User: How does the starting design, an 88-residue minibinder, sit on this DUF5606 domain-containing protein from Bacteroidales?

Target: MKDTILSISGRPGLFRLVAQGHGNLIIENILDKKRSAAGGRDRVTSLNDVSMYTDEDDVALTQVFENIFKATEGKKASIDYKRASEAEIRDFMATALPNYDRDRVHVSDMRKLAQWYNILIEAGVTEFADEAPATEDNE

Starting design: GPDFDSLSEKQKERLVELLREDPEMYRYFKKTARKNGITEEELKEIRDDLEQYLNFGMYAYYNAEELLGEDAEAFEELYEKIFKKAQQ

This is the structural model for those sequences.
């Protein structure tokens, strides 16, 4: 993904990092475009740095989003992450990452994946995996 | 400069209240907000949230030269004055 995308515990939605200094952040909700501030007491996760367990090497979350994007032909996943049965969520997960680690990846993680993917699509994100040449400065 | 890690929760609340009350401080914060694409409505929402206003103020302080240019020294002095008052 081109932007740094954040999840913040207790704050609904996903956020783009706008600016930072000394651990203080200016962020923008990627759907409603409202800007706000966060800091060192917030539990911030960068989606760009998340990986998912497999039965081989871990896979970057950005690659999992790319897999879903290809399978849906760039559309939202049709699954209702909140109301879908565990069987439906597991079927979705098998499309996203067929060799996911069935013991370590929990249904709640899979629901979150579906939720995040649909937020990103609604926000207009179309490129997930980083295709730039590898460098020390690459995000 | 300000030692934010030394503030108790009560002192943080006092700092935020003092920052909210100072019209000159709010003028600087509006300029900082504008430089970061934050609307005045959004700034008011940040101001109403204690943790967000602390974080926004710290951001503005640490980046004052970049954001405020020739106003940076005056802003930093005012912020430091208010910070010391909150510690009392």
């Amino acid at each position: 993904m081109k932007d740094t995308i954040l999840s913040i515990s207790g704050r609904p939605g996903l956020f783009r990092l706008v600016a930072q200094g000394h651990g203080n952040l200016i962020i923008e909700n990627i759907l409603d475009k409202k800007r706000s501030a966060a800091g060192g007491r917030d539990r911030v996760t960068s989606l760009n740095d998340v990986s998912m367990y497999t039965d081989e090497d871990d896979v970057a979350l950005t690659q999992v989003f790319e897999n879903i994007f290809k399978a849906t032909e760039g559309k939202k996943a049709s699954i209702d992450y909140k109301r879908a049965s565990e069987a439906e969520i597991r079927d979705f997960m098998a499309t996203a990452l067929p060799n996911y680690d069935r013991d370590r990846v929990h249904v709640s993680d899979m629901r979150k994946l579906a939720q995040w993917y649909n937020i990103l699509i609604e926000a207009g994100v179309t490129e997930f995996a980083d295709e730039a040449p590898a460098t020390e400065d690459n995000e | 400069g300000p030692d934010f890690d030394s503030l108790s929760e009560k002192q943080k609340e006092r700092l935020v209240e003092l920052l909210r009350e100072d019209p000159e401080m709010y003028r600087y914060f509006k300029k900082t907000a504008r430089k970061n694409g934050i609307t005045e409505e959004e700034l008011k929402e940040i101001r109403d949230d204690l943790e967000q206003y602390l974080n926004f103020g710290m951001y503005a302080y640490y980046n004052a030269e970049e954001l405020l240019g020739e106003d940076a020294e005056a802003f930093e002095e005012l912020y430091e004055k208010i910070f010391k008052k909150a510690q009392q």

Model: All structures and binding outcomes here are computational estimates, not measurements. The binder's fourth helix lies across the target's strands and loops, touching Ala19, Gln20, His22, Asn24, Ile26 and Ala37 through Gly39. Its second and third helices meet the target strand carrying Lys34, Arg35 and Ser36, while binder glutamates pair with target Lys34 and Arg41.

User: What happens on changing the binder's asparagine 36 to phenylalanine?

Model: Asn36 rests against target Ile26 and makes a backbone hydrogen bond with Arg35. The variant ranks about the same and is set aside. Phe36 keeps both contacts and reaches target Ala19, but binder Ile38 and Tyr59 lose Ile26, and Glu51 loses its salt bridge to target Arg41. Gains and losses may cancel.

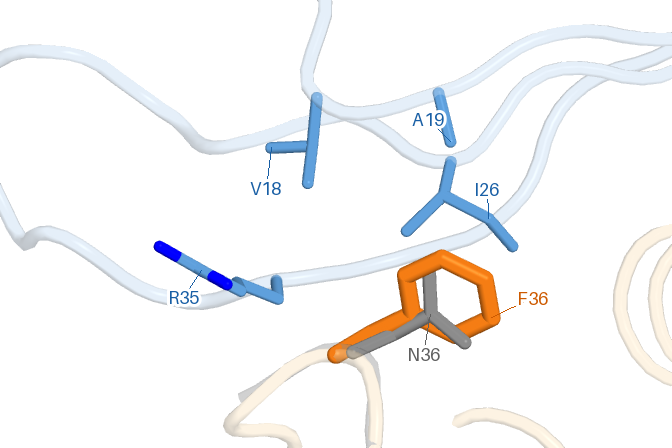
Asparagine 36 to phenylalanine near target Ala19, Ile26 and Arg35, with the old side chain gray, the new one orange and target residues blue. Dashes in these pictures mark polar contacts in a single prediction; a bond that most other predictions lack is treated as absent in the text.

User: What about asparagine 36 to serine, isoleucine 38 to threonine and tyrosine 59 to lysine together?

Model: All three original residues touch target Ile26; Ile38 also meets Arg35, and Tyr59 covers Ala19 and Gln20. Predicted binding is far weaker, with no reliable placement of the binder. Stripping hydrophobic cover from Ile26 is a plausible cause, though no single substitution can be blamed.

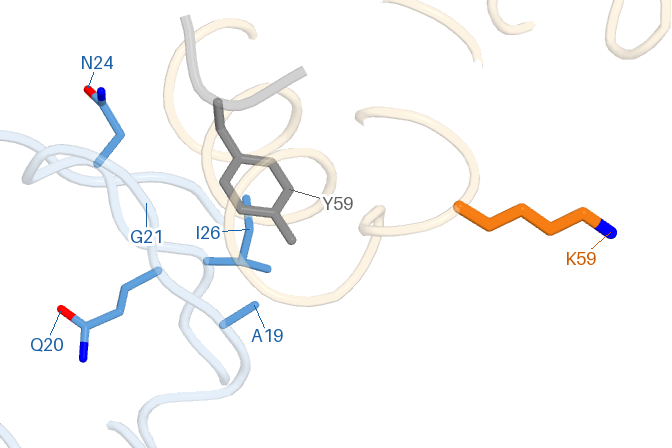
Tyrosine 59 to lysine, overlaid on the earlier pose, near target Ala19, Gln20 and Ile26.

User: And glutamine 52 to tyrosine?

Model: Gln52 lies against target Ala37 and hydrogen-bonds to its backbone. The substitution is computed to be highly unfavorable, leaving the binding arrangement uncertain. A rigid ring probably cannot fit there and reproduce the bond made by the flexible amide.

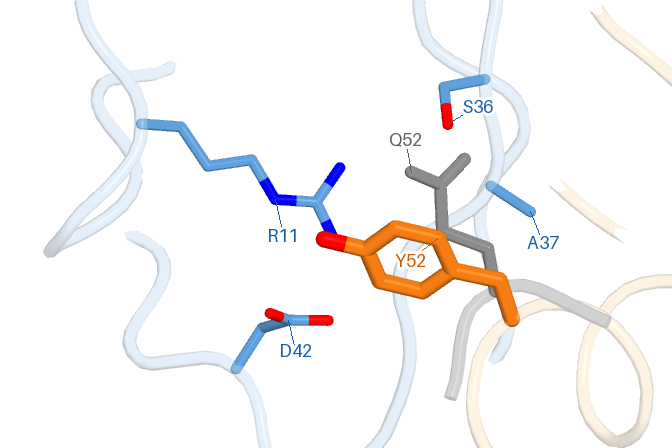
Glutamine 52 to tyrosine beside target Arg11, Ser36 and Ala37.

User: Suppose we combine glutamate 42 to arginine, glutamine 52 to aspartate and phenylalanine 56 to valine?

Model: Glu42 contacts target Lys34 and Arg35 and hydrogen-bonds to the Arg35 backbone. Gln52 holds target Ala37, and Phe56 leans on Ile26. This variant ranks far worse and has no dependable pose. Each change could contribute: arginine brings positive charge to a positive patch, aspartate lacks glutamine's hydrogen-bond donor, and valine offers less packing surface.

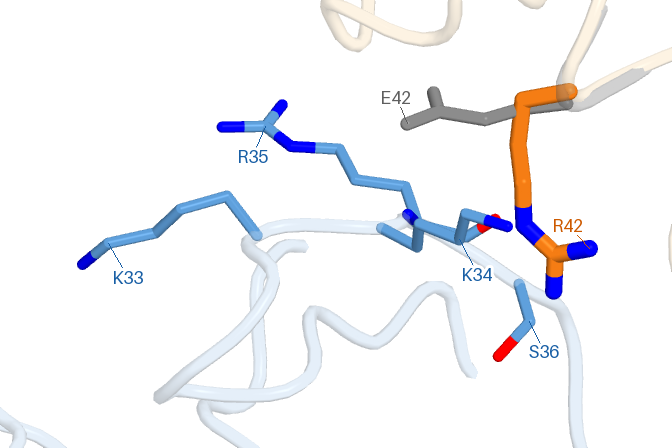
Glutamate 42 to arginine, superimposed on the earlier pose, by target Lys33, Lys34 and Arg35.

User: How does tyrosine 59 to phenylalanine fare?

Model: Tyr59 sits over target Ala19, Gln20 and Ile26. The variant outperforms the start in silico and becomes the best design so far. Phe59 retains those contacts and adds target Asn24. Removing the hydroxyl may spare the cost of burying a polar group without a good partner.

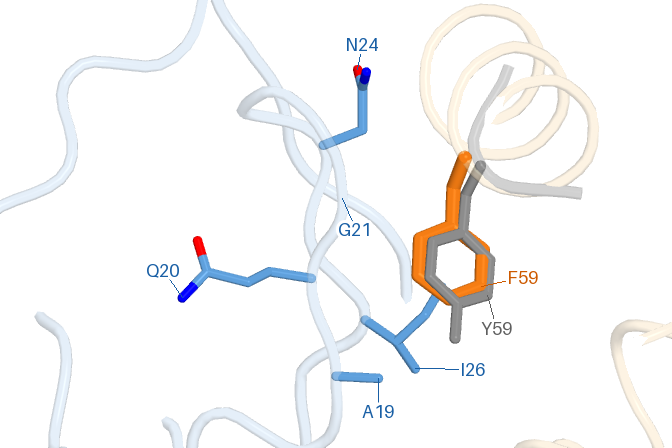
Tyrosine 59 to phenylalanine among target Ala19, Gln20, Asn24 and Ile26.

User: On that design, what about glutamate 9 to lysine, lysine 12 to alanine and glutamate 42 to aspartate?

Model: Glu9 forms a salt bridge with target Arg41, Lys12 puts a like charge near that arginine, and Glu42 lies along target Lys34 and Arg35. Predicted binding is essentially unchanged, so none is kept. Lys9 and Ala12 make no lasting target contact, while Asp42 preserves the Lys34 contact and the bond to Arg35's backbone. Lost attraction and relieved repulsion may offset each other, or both may matter little.

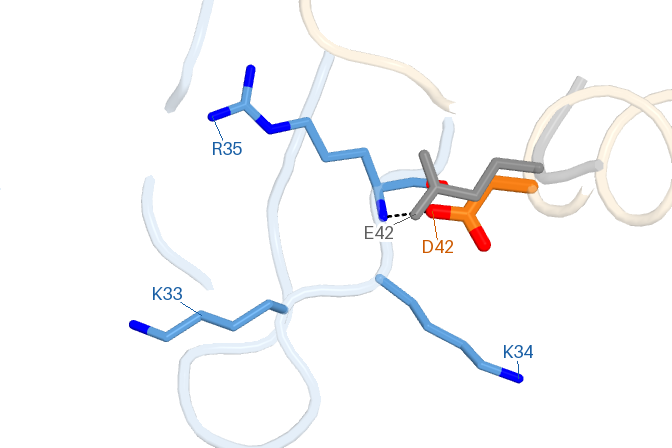
Glutamate 42 to aspartate next to target Lys33, Lys34 and Arg35.

User: And glutamate 42 to aspartate with phenylalanine 56 to leucine and phenylalanine 59 to isoleucine?

Model: Glu42 again starts against target Lys34 and Arg35. Both phenylalanines touch target Ile26, and Phe59 also meets Ala19, Gln20 and Asn24. The combination is predicted to destabilize the complex greatly, and no trustworthy pose emerges. Since the previous variant tolerates Asp42, suspicion falls on replacing one or both rings.

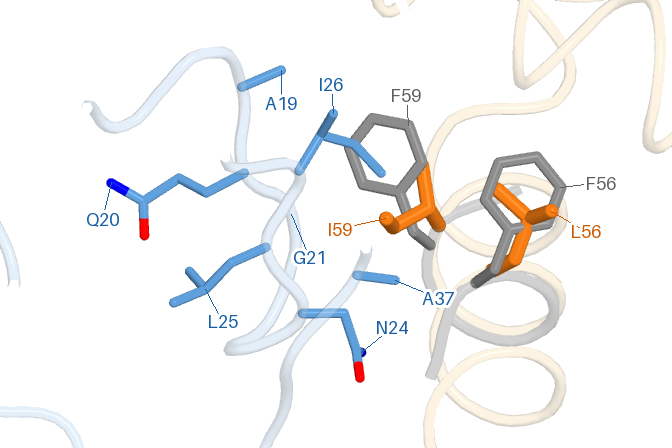
Phenylalanine 56 to leucine and phenylalanine 59 to isoleucine, placed on the earlier pose, around target Ala19, Asn24 and Ile26.

User: What does asparagine 55 to alanine do?

Model: Asn55, in the fourth helix, touches target Ala38 and Gly39. Predicted binding is much stronger, making this the best design so far. Ala55 retains only the Ala38 contact, so added contacts cannot explain the gain. Alanine favors helices, and its small methyl group may fit closely without burying a polar amide.

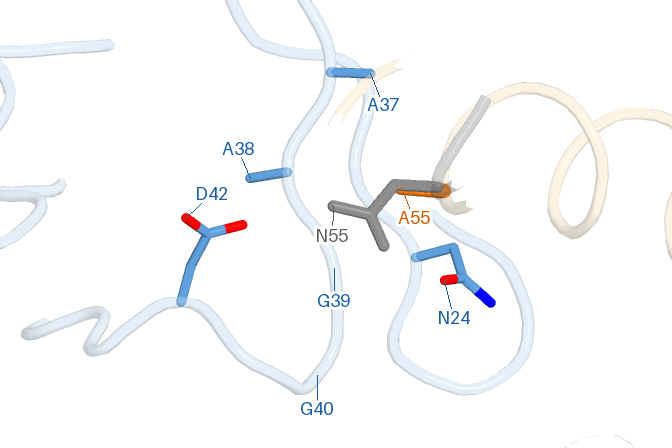
Asparagine 55 to alanine near target Asn24, Ala38 and Gly39.

User: With Phe59 and Ala55 in place, how about glycine 37 to glutamate?

Model: This binder loop glycine only grazes target Arg35. The variant ranks about level and is not retained. Glu37 does form a salt bridge with Arg35, but competition from water may leave little net benefit.

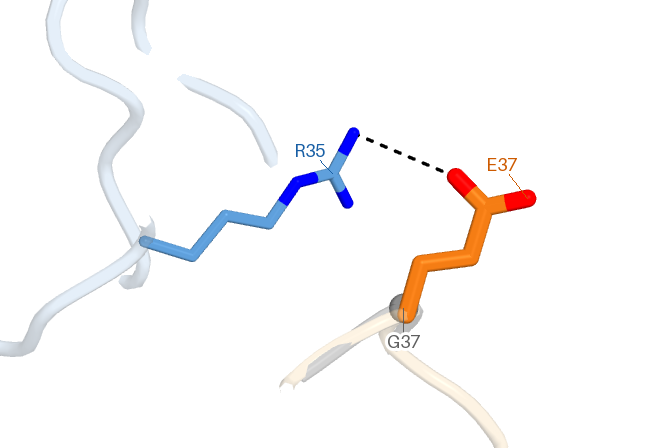
Glycine 37 to glutamate beside target Arg35.

User: Glutamate 9 to aspartate?

Model: Glu9, in the first helix, pairs with target Arg41. The substitution is computed to be neutral, and Glu9 stays. Aspartate makes the same salt bridge, suggesting that the shorter reach suffices.

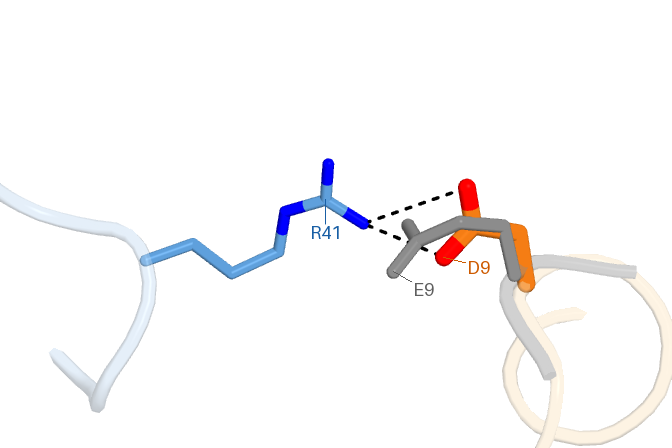
Glutamate 9 to aspartate with target Arg41.

User: What about the same shortening in the third helix, glutamate 45 to aspartate?

Model: Glu45 makes a salt bridge with target Lys34. The variant performs about equally in silico and is left behind. Asp45 has no persistent target contact, so that bridge seems to contribute little.

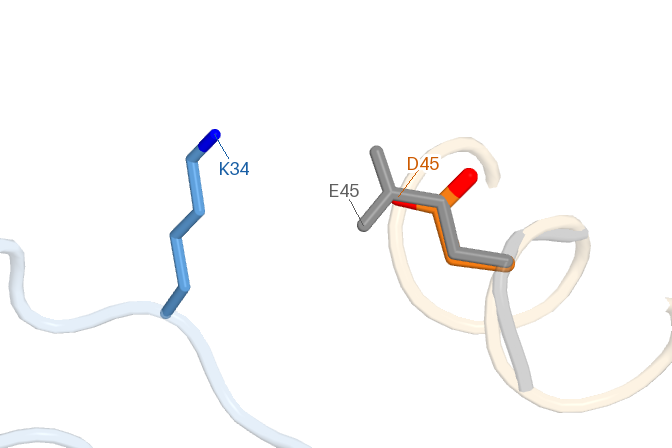
Glutamate 45 to aspartate near target Lys34.

User: What comes of asparagine 36 to leucine, glycine 37 to glutamate and phenylalanine 59 to valine?

Model: In the best design so far, Asn36 has a backbone hydrogen bond with target Arg35, Gly37 brushes that arginine, and Phe59 covers target Ala19, Gln20 and Ile26. The variant ranks better, and all three substitutions carry forward.

Leu36 keeps the backbone bond, and Glu37 pairs with Arg35. Val59 gives up Ala19 but contacts target Gln20, Asn24, Leu25 and Ile26. Binder Ala55 shifts from target Ala38 to Asn24, and binder Asn63 gains a hydrogen bond to the Gln20 backbone. The smaller valine may let the helix settle differently, but the credit belongs to the combination; Glu37 alone is neutral.

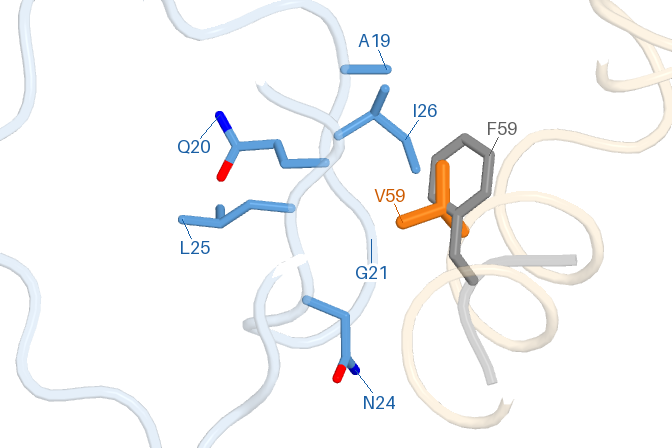
Phenylalanine 59 to valine among target Gln20, Asn24, Leu25 and Ile26.

User: From there, what about glutamate 9 to methionine?

Model: Glu9 still pairs with target Arg41. Predicted binding hardly changes, and the substitution is dropped. Met9 just skims Arg41, which suggests the charge pair is dispensable.

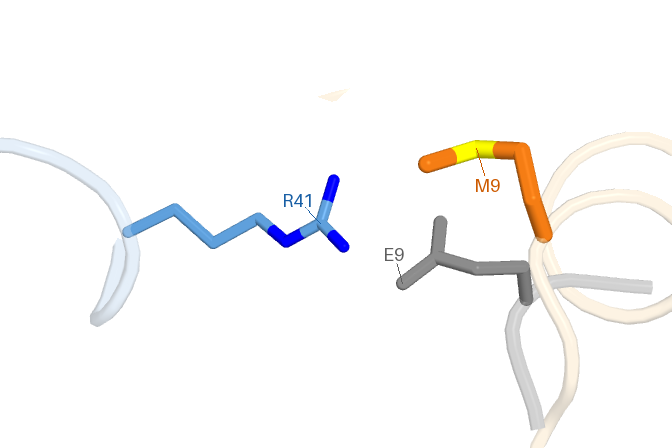
Glutamate 9 to methionine by target Arg41.

User: And alanine 55 to asparagine, in this new setting?

Model: Ala55 now rests on target Asn24. The reversal underperforms in silico, so alanine stays. Asn55 hydrogen-bonds to Asn24 and touches target Ala38, but that apparently fails to repay the amide's bulk, burial or poorer helix preference. Alanine is favored in both backgrounds.

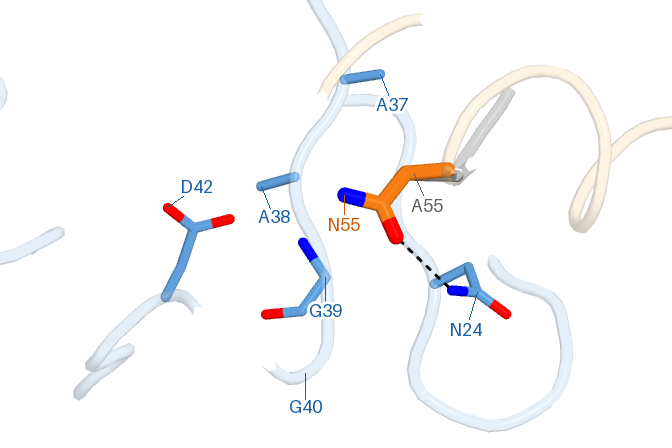
Alanine 55 to asparagine near target Asn24, Ala38 and Gly39.

User: How about glutamate 9 to valine?

Model: This removes the glutamate facing target Arg41. The variant ranks much the same and is not adopted. Val9 has no stable target contact, consistent with a peripheral position that tolerates varied chemistry.

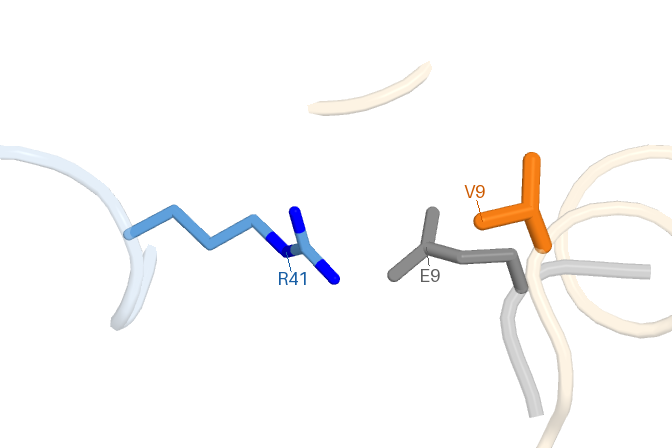
Glutamate 9 to valine near target Arg41.

User: And asparagine 63 to glutamine?

Model: Asn63 hydrogen-bonds to the backbone of target Gln20. The substitution is computed to make no appreciable difference, so Asn63 remains. Gln63 makes the same bond, suggesting that either amide can reach.

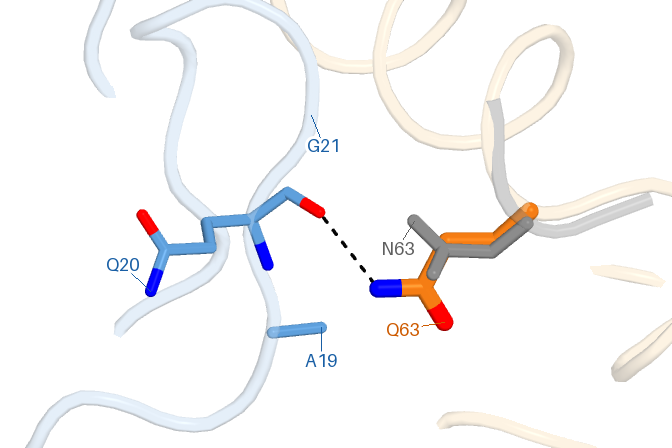
Asparagine 63 to glutamine alongside target Ala19, Gln20 and Gly21.

User: Which design is best overall, and what does this target want?

Model: The best carries Leu36, Glu37, Ala55 and Val59. It ranks far better than the start, with a confidently predicted interface.

Final design: GPDFDSLSEKQKERLVELLREDPEMYRYFKKTARKLEITEEELKEIRDDLEQYLAFGMVAYYNAEELLGEDAEAFEELYEKIFKKAQQ

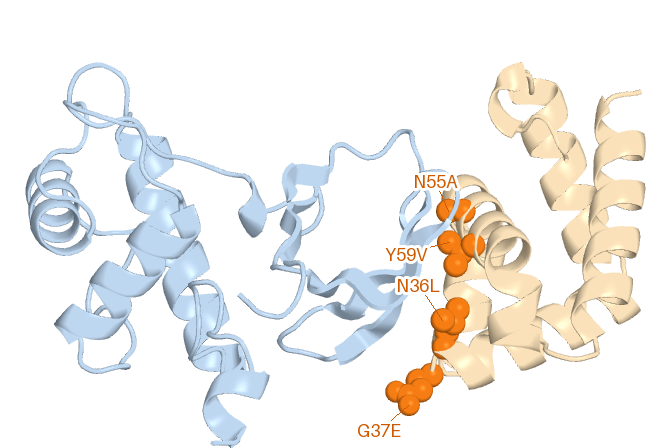
The whole final complex, with the target pale blue, the binder pale orange and side chains that differ from the start as orange spheres.

The predictions favor hydrophobic cover over target Ile26, supplied by binder Ile38, Phe56 and position 59. At 59, phenylalanine beats tyrosine, and valine serves well alongside Leu36 and Glu37. They favor a small alanine at 55, whose introduction is the clearest single gain, and keeping Gln52 against the backbone of target Ala37. Either acid at binder position 42 can bond to target Arg35's backbone, and either amide at 63 to Gln20's. Individual salt bridges from binder positions 9, 37 and 45 appear to matter little.

The predictions argue against tyrosine at 52 and asparagine at 55. They also warn, though only through combined substitutions, against making the contacts around target Ile26 polar or shrinking Phe56.